# Shaping a minibinder against a ketosteroid isomerase homolog

The target was a ketosteroid isomerase homolog from Actinomycetes. Its binding site combined a loop, a neighboring helix and a small patch farther along the chain, and the binder was a helical protein of 67 residues.

Target sequence: MTTDHDVLRQHIAEWVELFNRGDAAAVDEFYADDGLLVPVPGHPVSGPARTAATQYLMDRGARMSAEVRRCYVAGDIALLIVDWALEGIGMVGTATDVLRREADGRWRYVIDNPAGVG

Starting binder sequence: MTKEEARKLYHKYLGDDEEEFEEIINAGKGDKDAAAMPLLMYAYMFGMQNDEDLEAFMDEFDEIYYR

A model of the two together, with the target as the first chain:
């Protein structure tokens, strides 16, 4: 029996796998259409700017690793606390990510916030 | 933000290496609005020597990007 926690942890693992393959378009499918990425604190982006932010990290040769520290599910909304590292560029952080279970049953990012509380 | 505005901002705060500038904005795939975010990420992650210069860069970036 697969729980929402298991599904959400798998979402993160699959995101990381696709990021590390360098396929920014495939990574975009993990976001709600209007889902935000906050690549720099205070500067949320969606659409093509979100894709460009992801592509920039791939172009720098960054490789992601990530581990879900906490997963909180309230109905169709989830908050994940995710410890991450970008190897190759020497960055680490702890993200606060908000996901929504969408009508097709898939969880997608509404807010991808790598800096977390920072 | 136009490419020329981004280039001026890069030269003012970050460096004088045109090849580096072009590599930074290439992530936008020719979409000028999308290309601004890689420049901000470069400055935030790698390009600044101190918090005061970063704050000045980000203030000027925001004036242009969110105008």
């Amino acid at each position: 029996m697969t729980t929402d926690h298991d599904v959400l942890r798998q979402h993160i693992a699959e995101w990381v796998e696709l990021f590390n393959r360098g396929d920014a378009a495939a990574v975009d499918e993990f976001y709600a259409d209007d889902g935000l990425l906050v690549p720099v604190p205070g500067h949320p982006v969606s659409g093509p700017a979100r894709t460009a932010a992801t592509q920039y990290l791939m172009d720098r040769g960054a490789r992601m690793s990530a581990e879900v520290r906490r997963c909180y599910v309230a109905g169709d909304i989830a908050l994940l606390i995710v410890d991450w590292a970008l190897e190759g560029i020497g960055m680490v952080g702890t993200a606060t990510d908000v996901l929504r279970r969408e009508a097709d049953g898939r969880w997608r990012y509404v807010i991808d916030n790598p800096a977390g509380v920072g | 933000m136009t490419k020329e505005e981004a280039r001026k901002l890069y030269h003012k705060y970050l460096g004088d290496d045109e090849e580096e500038f072009e590599e930074i904005i290439n992530a936008g795939k020719g979409d000028k609005d999308a290309a601004a975010m890689p420049l901000l990420m470069y400055a935030y992650m790698f390009g600044m020597q101190n918090d005061e210069d970063l704050e000045a860069f980000m203030d000027e970036f925001d004036e242009i990007y969110y105008r």

The target's loop supplied P39 through H43 and V45, its helix ran from P48 to R60, and I89 and M91 formed the patch. The binder lay across this largely nonpolar surface with its third helix, flanked by helices 2 and 4.

All structures were computer models, and every effect on binding was predicted from them rather than measured. Each trial mutated the template, the best design up to that point. Mutations always refer to the binder.

## Helix 3 between the target's loop and helix

Trial 1 combined I24V, L40Y and F46Y. Binder I24 had grazed target Y56, L40 had rested on target V40 and H43, and F46 had lain against target Y56, R60 and I89. The set was predicted to weaken binding greatly and was discarded. No reliable bound arrangement emerged, so neither the contacts nor the responsible mutation could be identified.

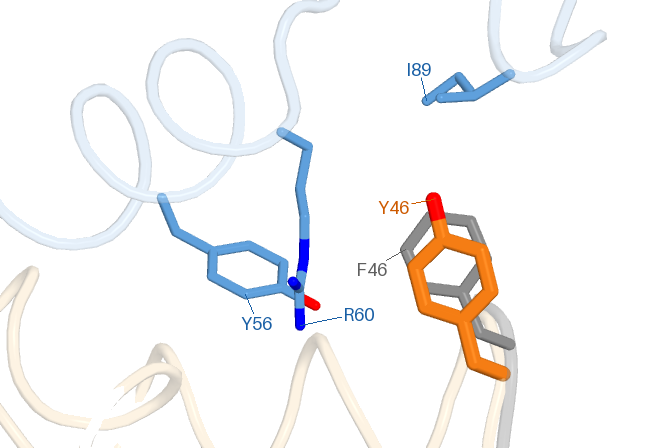
F46Y near target Y56, R60 and I89, with the old side chain in gray, the new one in orange and target residues in blue. These views use one predicted model apiece and draw its polar contacts as dashes; some don't hold up in repeat predictions, and the text doesn't count them.

Trial 2 made L40I alone, replacing the leucine on target V40 and H43 with its isomer. The predicted effect was strongly negative, and leucine stayed. Isoleucine reached the same partners, but binder M37 traded target P39 for A49, and binder F46 lost target Y56. Isoleucine branches at the β carbon, next to the backbone, which may have altered how the whole helix sat.

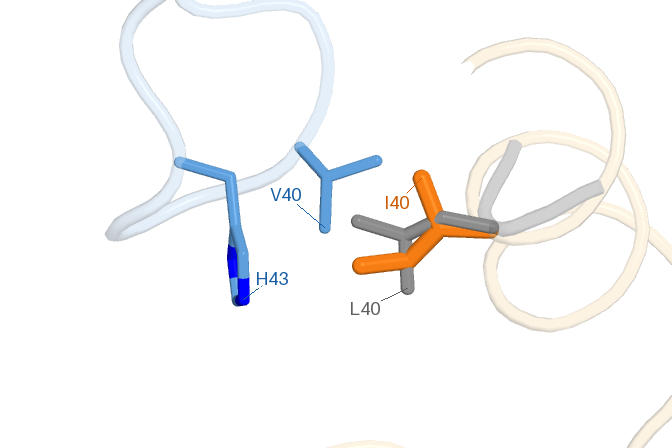
L40I beside target V40 and H43.

Trial 3 joined I24A, F46Y and Y66A. Binder I24 had brushed target Y56, F46 had covered target Y56, R60 and I89, and Y66 had leaned on target H43. A large loss was predicted, and the set was dropped. Again the complex could not be modelled with confidence. F46Y was common to both uncertain complexes, but its companions could also have been responsible.

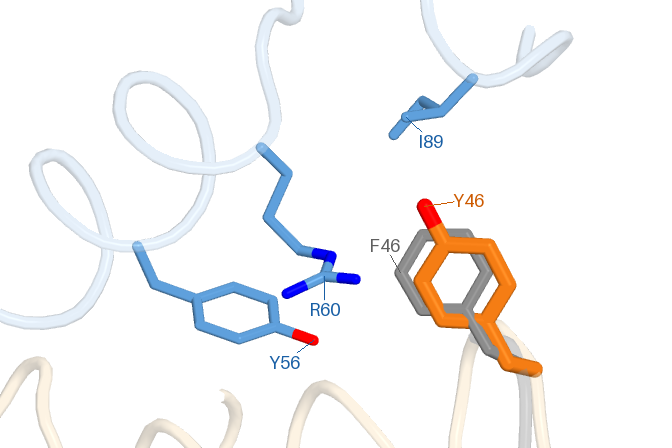
F46Y with target Y56, R60 and I89.

In trial 4, L40V shortened the side chain that met target V40 and H43. It was predicted to diminish binding sharply and was not kept. Valine only skimmed target V40, and binder D62 and Y66 no longer packed against target H43. Together with isoleucine, this suggested that β-branched residues fit poorly here, with valine also lacking reach.

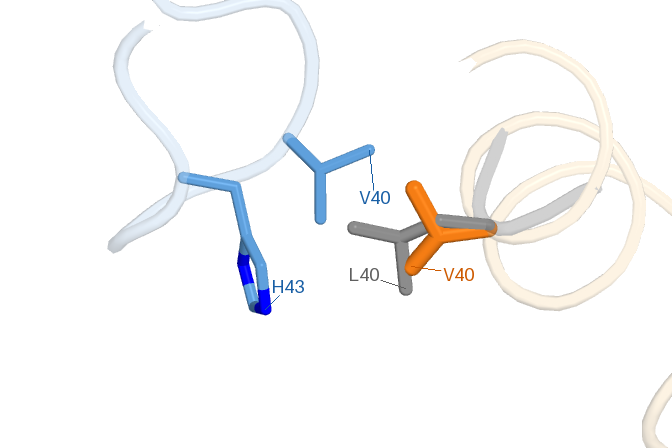
L40V beside target V40 and H43.

## The target's loop and its surroundings

Trial 5, Y44F, removed the hydroxyl from a binder ring lying on target V40 and P41. The change was predicted to be neutral, and the template stood. Phenylalanine kept both contacts, implying that the hydroxyl added little against these nonpolar partners.

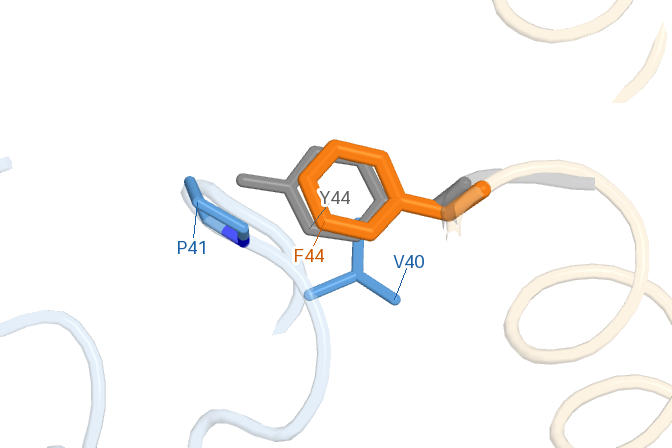
Y44F against target V40 and P41.

Trial 6 introduced Y65H in helix 4, where tyrosine had lightly touched target V45 and A49. It was predicted to weaken binding and was rejected. Histidine made no lasting contact, and binder D62 lost its packing against target H43. The effect may have been indirect, since the tyrosine's own contacts seemed too slight to explain it.

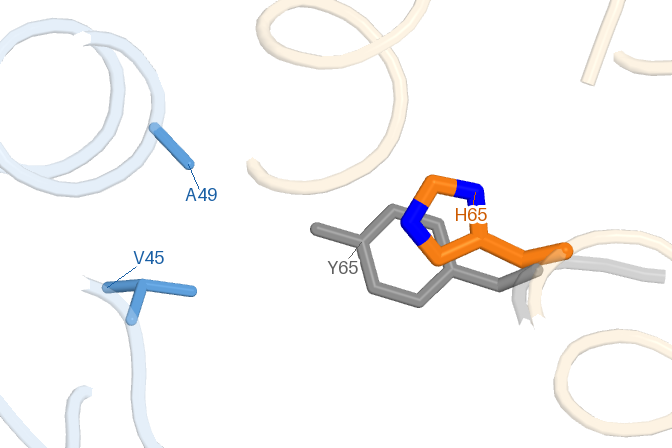
Y65H near target V45 and A49.

## Along the target's helix

Trial 7 made Y42R, at a binder position that had only glancing contact with target Y56 and R60. The mutation was predicted to strengthen binding and entered the template. Arginine settled against target Y56, although its positive charge lay near target R60. Its long chain and flat guanidinium group suit an aromatic face, and that packing may have outweighed the repulsion.

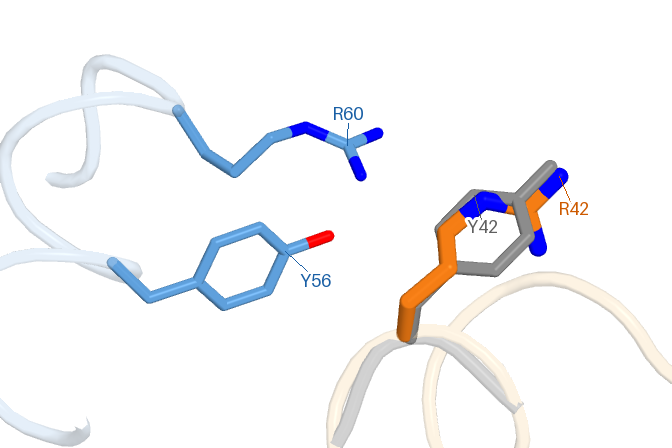
Y42R beside target Y56 and R60.

Trial 8 combined K29R, R42Q and D62A. Binder K29 had touched target Q55, R42 had lain on target Y56 near R60, and D62 had packed against and hydrogen-bonded to target H43. The predicted effect was negative, so none was retained. Binder R29 kept Q55 and added a salt bridge to target D59, while Q42 packed against and hydrogen-bonded to target Y56. Binder Y66 gained a hydrogen bond to target H43, but A62 disengaged and F46 lost target R60. The new polar bonds apparently did not repay what was given up, though no single mutation could be blamed.

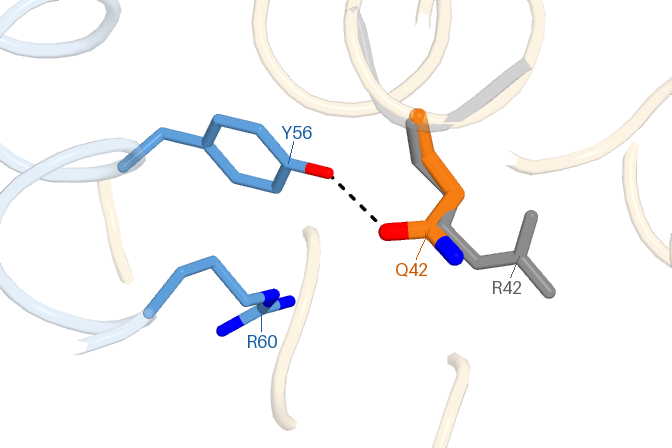
R42Q beside target Y56 and R60.

Trial 9 brought together D33E, P38V and Q49D. Binder P38 had sat on target A52 and Y56, whereas D33 and Q49 had no persistent partners. The result was a predicted gain, and all three were carried forward. The longer E33 reached target A49, V38 kept the proline's contacts, and D49 remained unengaged. Binder A27 lost its packing on target Q55 and Y56, and K29 left Q55. Valine may have steadied helix 3 by restoring the backbone hydrogen bond that proline cannot donate, but its contribution was not isolated.

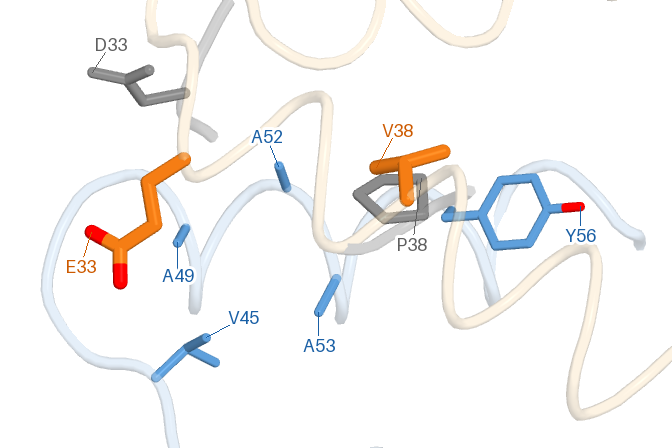
P38V and D33E with target V45, A49, A52, A53 and Y56.

## The C-terminal end of helix 3 and its neighbors

Trial 10 tested Y44H on the binder ring covering target V40 and P41. Predicted binding was essentially unchanged, and tyrosine was retained. Histidine held on to target V40 but not P41, so a smaller, more polar ring seemed sufficient here.

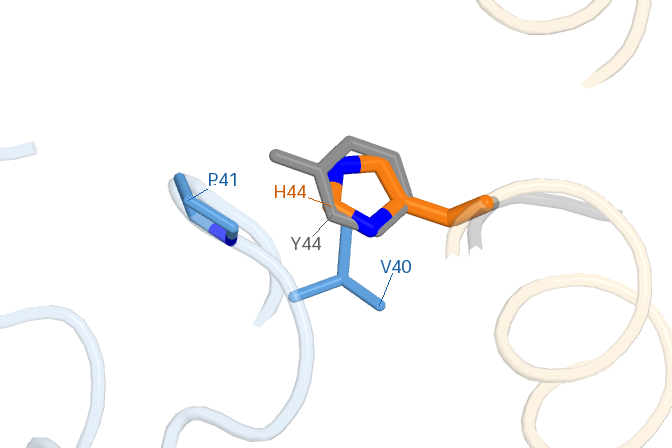
Y44H against target V40 and P41.

Trial 11, F46K, put a charged chain in place of the ring contacting target Y56, R60 and I89. It was predicted to be deleterious and was set aside. Lysine found no stable partner. Binder M41 lost target L57, M45 picked up target Y56, and R42 was no longer near target R60. A flexible, charged side chain probably could not replace the ring's broad nonpolar surface.

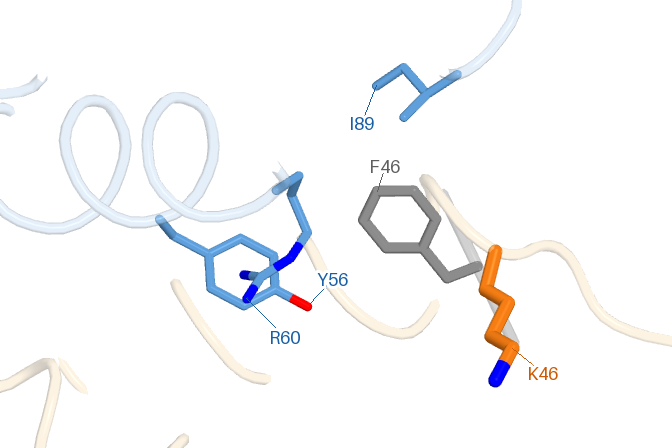
F46K near target Y56, R60 and I89.

Trial 12 combined V38L, R42Y and F46Y. Binder V38 had rested on target A52 and Y56, R42 had stood near target R60, and F46 had spanned target Y56, R60 and I89. A large predicted loss left the template unchanged. Binder L38 kept its partners, and Y42 only brushed target Y56. Y46 packed against and hydrogen-bonded to target R60 but gave up Y56 and I89. The hydroxyl may have drawn the ring off its nonpolar seat, although reversing Y42R could also have contributed.

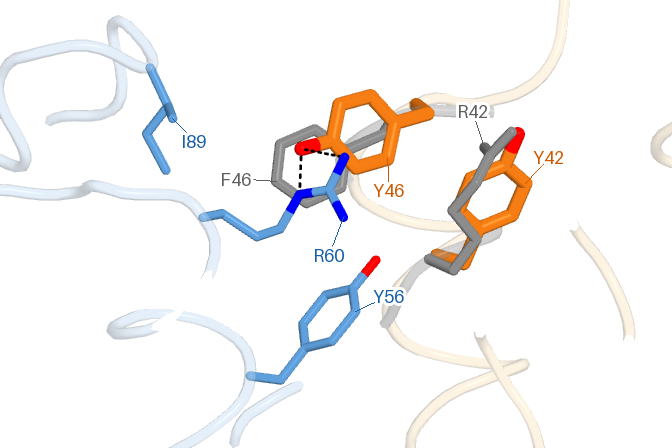
F46Y and R42Y with target Y56, R60 and I89.

## The flanking helices and the central contact surface

Trial 13 made A27I, L40F and Y66F. Binder A27 had grazed target A52, and L40 had met target V40 and H43. Y66 had leaned on target H43 and hydrogen-bonded to the backbone of target G42. The set was predicted to be neutral and was not adopted. Binder I27 reached target A52, Q55 and Y56, F40 kept the leucine's partners, F66 kept H43 without the hydrogen bond, and M37 gained H43. Phenylalanine, which like leucine has no β branch, appeared tolerable at position 40, though opposing effects may have cancelled.

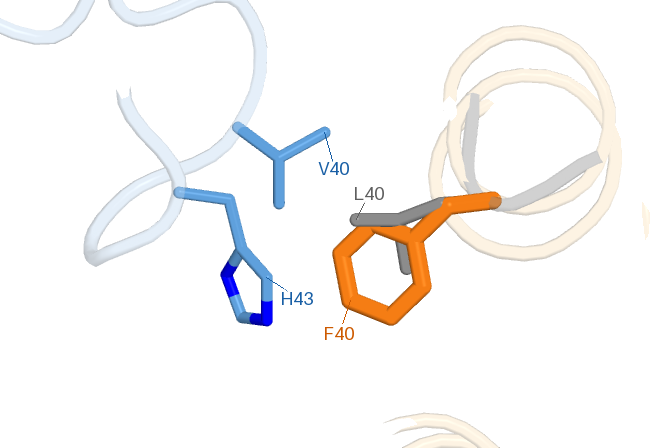
L40F beside target V40 and H43.

In trial 14, Y65S removed a binder ring that by then only skimmed target V45. No appreciable change was predicted, and the template stood. Serine made no lasting contact, binder M37 gained target H43, and binder Y66 lost its packing there. The ring seemed dispensable in this template, so the earlier predicted loss with histidine may have depended on that residue or its background.

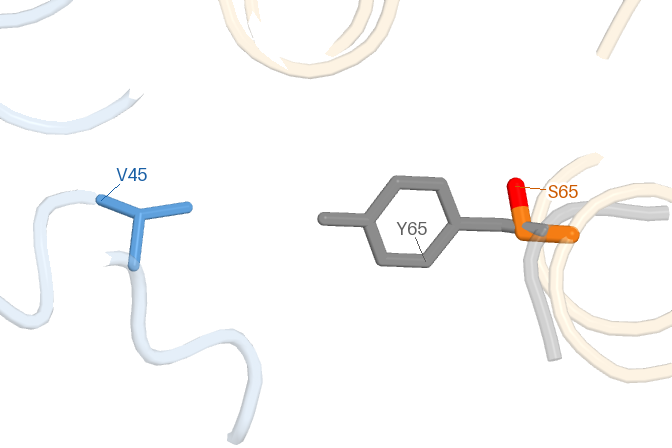
Y65S near target V45.

Trial 15 combined R42Q, F46L and Y65F. Binder R42 had been close to target R60, F46 had covered target Y56, R60 and I89, and Y65 had brushed target V45. These mutations were predicted to diminish binding and were dropped. Binder Q42 hydrogen-bonded to target Y56, M45 gained contact with that ring, and F65 had no regular partner. L46 only grazed target Y56 and R60 and missed I89. Leucine may have been too small for this patch, but R42Q was also a suspect, having appeared in an earlier predicted loss.

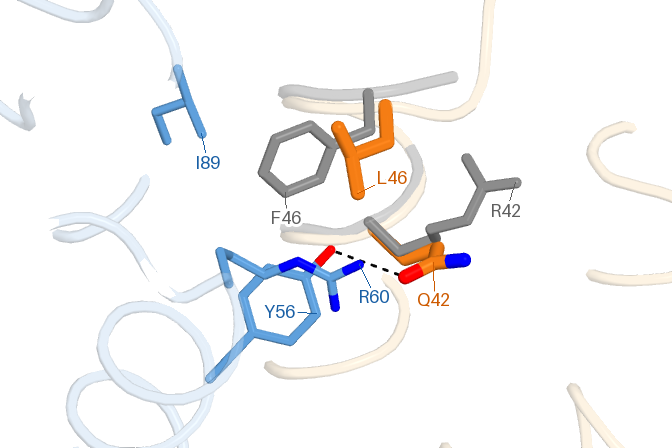
F46L and R42Q with target Y56, R60 and I89.

Trial 16 made V38F, R42Y and M45I. Binder V38 had lain on target A52 and Y56, R42 near target R60, and M45 on target L57 and M91. The set was predicted to be strongly deleterious and was discarded. Binder F38 kept its partners, Y42 touched target Y56 and R60 only lightly, and I45 retained M91 but lost L57. Binder E33 and A34 left target A49, and M37 left P39. Meanwhile, binder A27, Y44 and M58 gained target Y56, M91 and V40, respectively. Such widespread changes suggested that the binder had shifted, perhaps to accommodate F38, though the cause was not isolated.

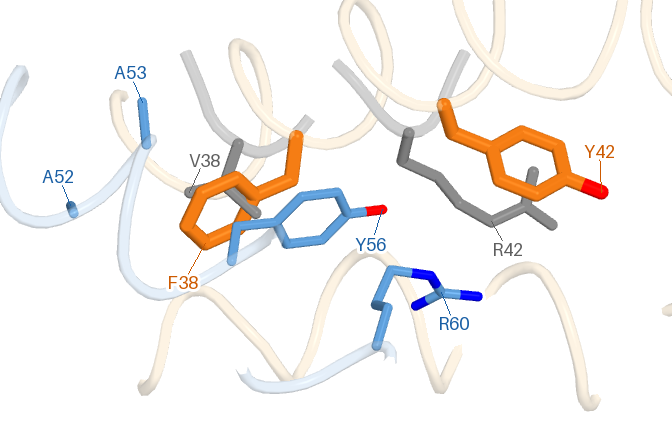
V38F and R42Y with target A52, A53, Y56 and R60.

Trial 17 combined A27T, M37I and Y66F. Binder A27 had skimmed target A52, M37 had rested on target P39 and V45, and Y66 had touched target H43 while hydrogen-bonding to the target G42 backbone. The set was predicted to boost binding and became the template. Binder T27 reached target A52, Q55 and Y56, I37 kept only V45, and F66 stayed on H43, where binder Y65 joined it. Fuller contact along the target's helix may have helped. However, the neutral set in trial 13 had similar contacts at positions 27 and 66, so the source of the gain remained uncertain.

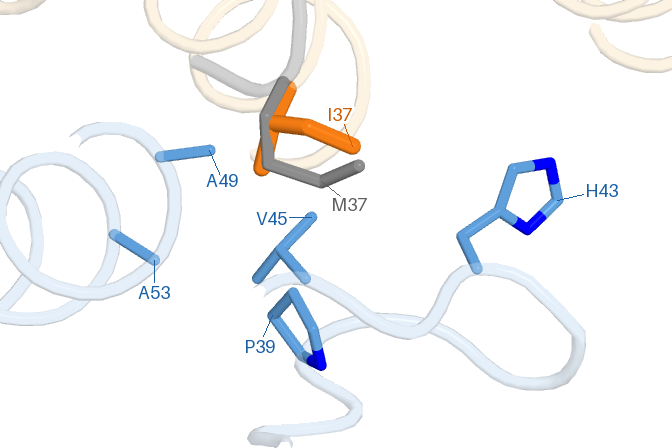
M37I with target P39, H43, V45, A49 and A53.

## The interface as a whole

The best design came from trial 17 and carried A27T, D33E, M37I, P38V, Y42R, Q49D and Y66F. Its interface was modelled with confidence, and it was predicted to bind far more strongly than the starting design.

Final binder sequence: MTKEEARKLYHKYLGDDEEEFEEIINTGKGDKEAAAIVLLMRAYMFGMDNDEDLEAFMDEFDEIYFR

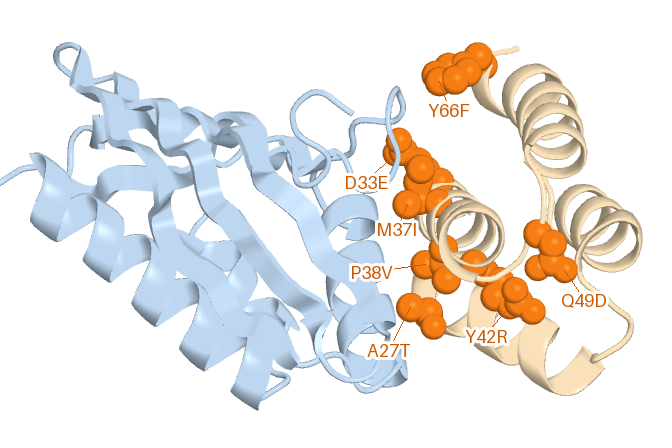
The final complex, with the target in pale blue, the binder in pale orange and side chains that differ from the start as orange spheres.

The predictions favored a mostly nonpolar face on helix 3. Binder position 40, against target V40 and H43, suited leucine and perhaps phenylalanine. Position 46 did best with phenylalanine spanning target Y56, R60 and I89. Position 42 favored arginine over tyrosine despite the nearby target R60, while position 44 accepted each ring tried. Binder M41 lay centrally against target P39, A53, Y56 and L57 but was never varied, and M45 extended the surface to target M91.

Around this core, the favored design placed compact side chains at binder positions 27 and 38 against target A52 and Y56, isoleucine at 37 against target V45, and D62 with aromatic residues around target H43. Support for most of these came from combined mutations.

The predictions argued against β-branched residues at binder position 40 and lysine at 46, and less firmly against histidine at 65, tyrosine or leucine at 46, and larger residues at 38. They favored preserving close packing over trading it for a new hydrogen bond or salt bridge.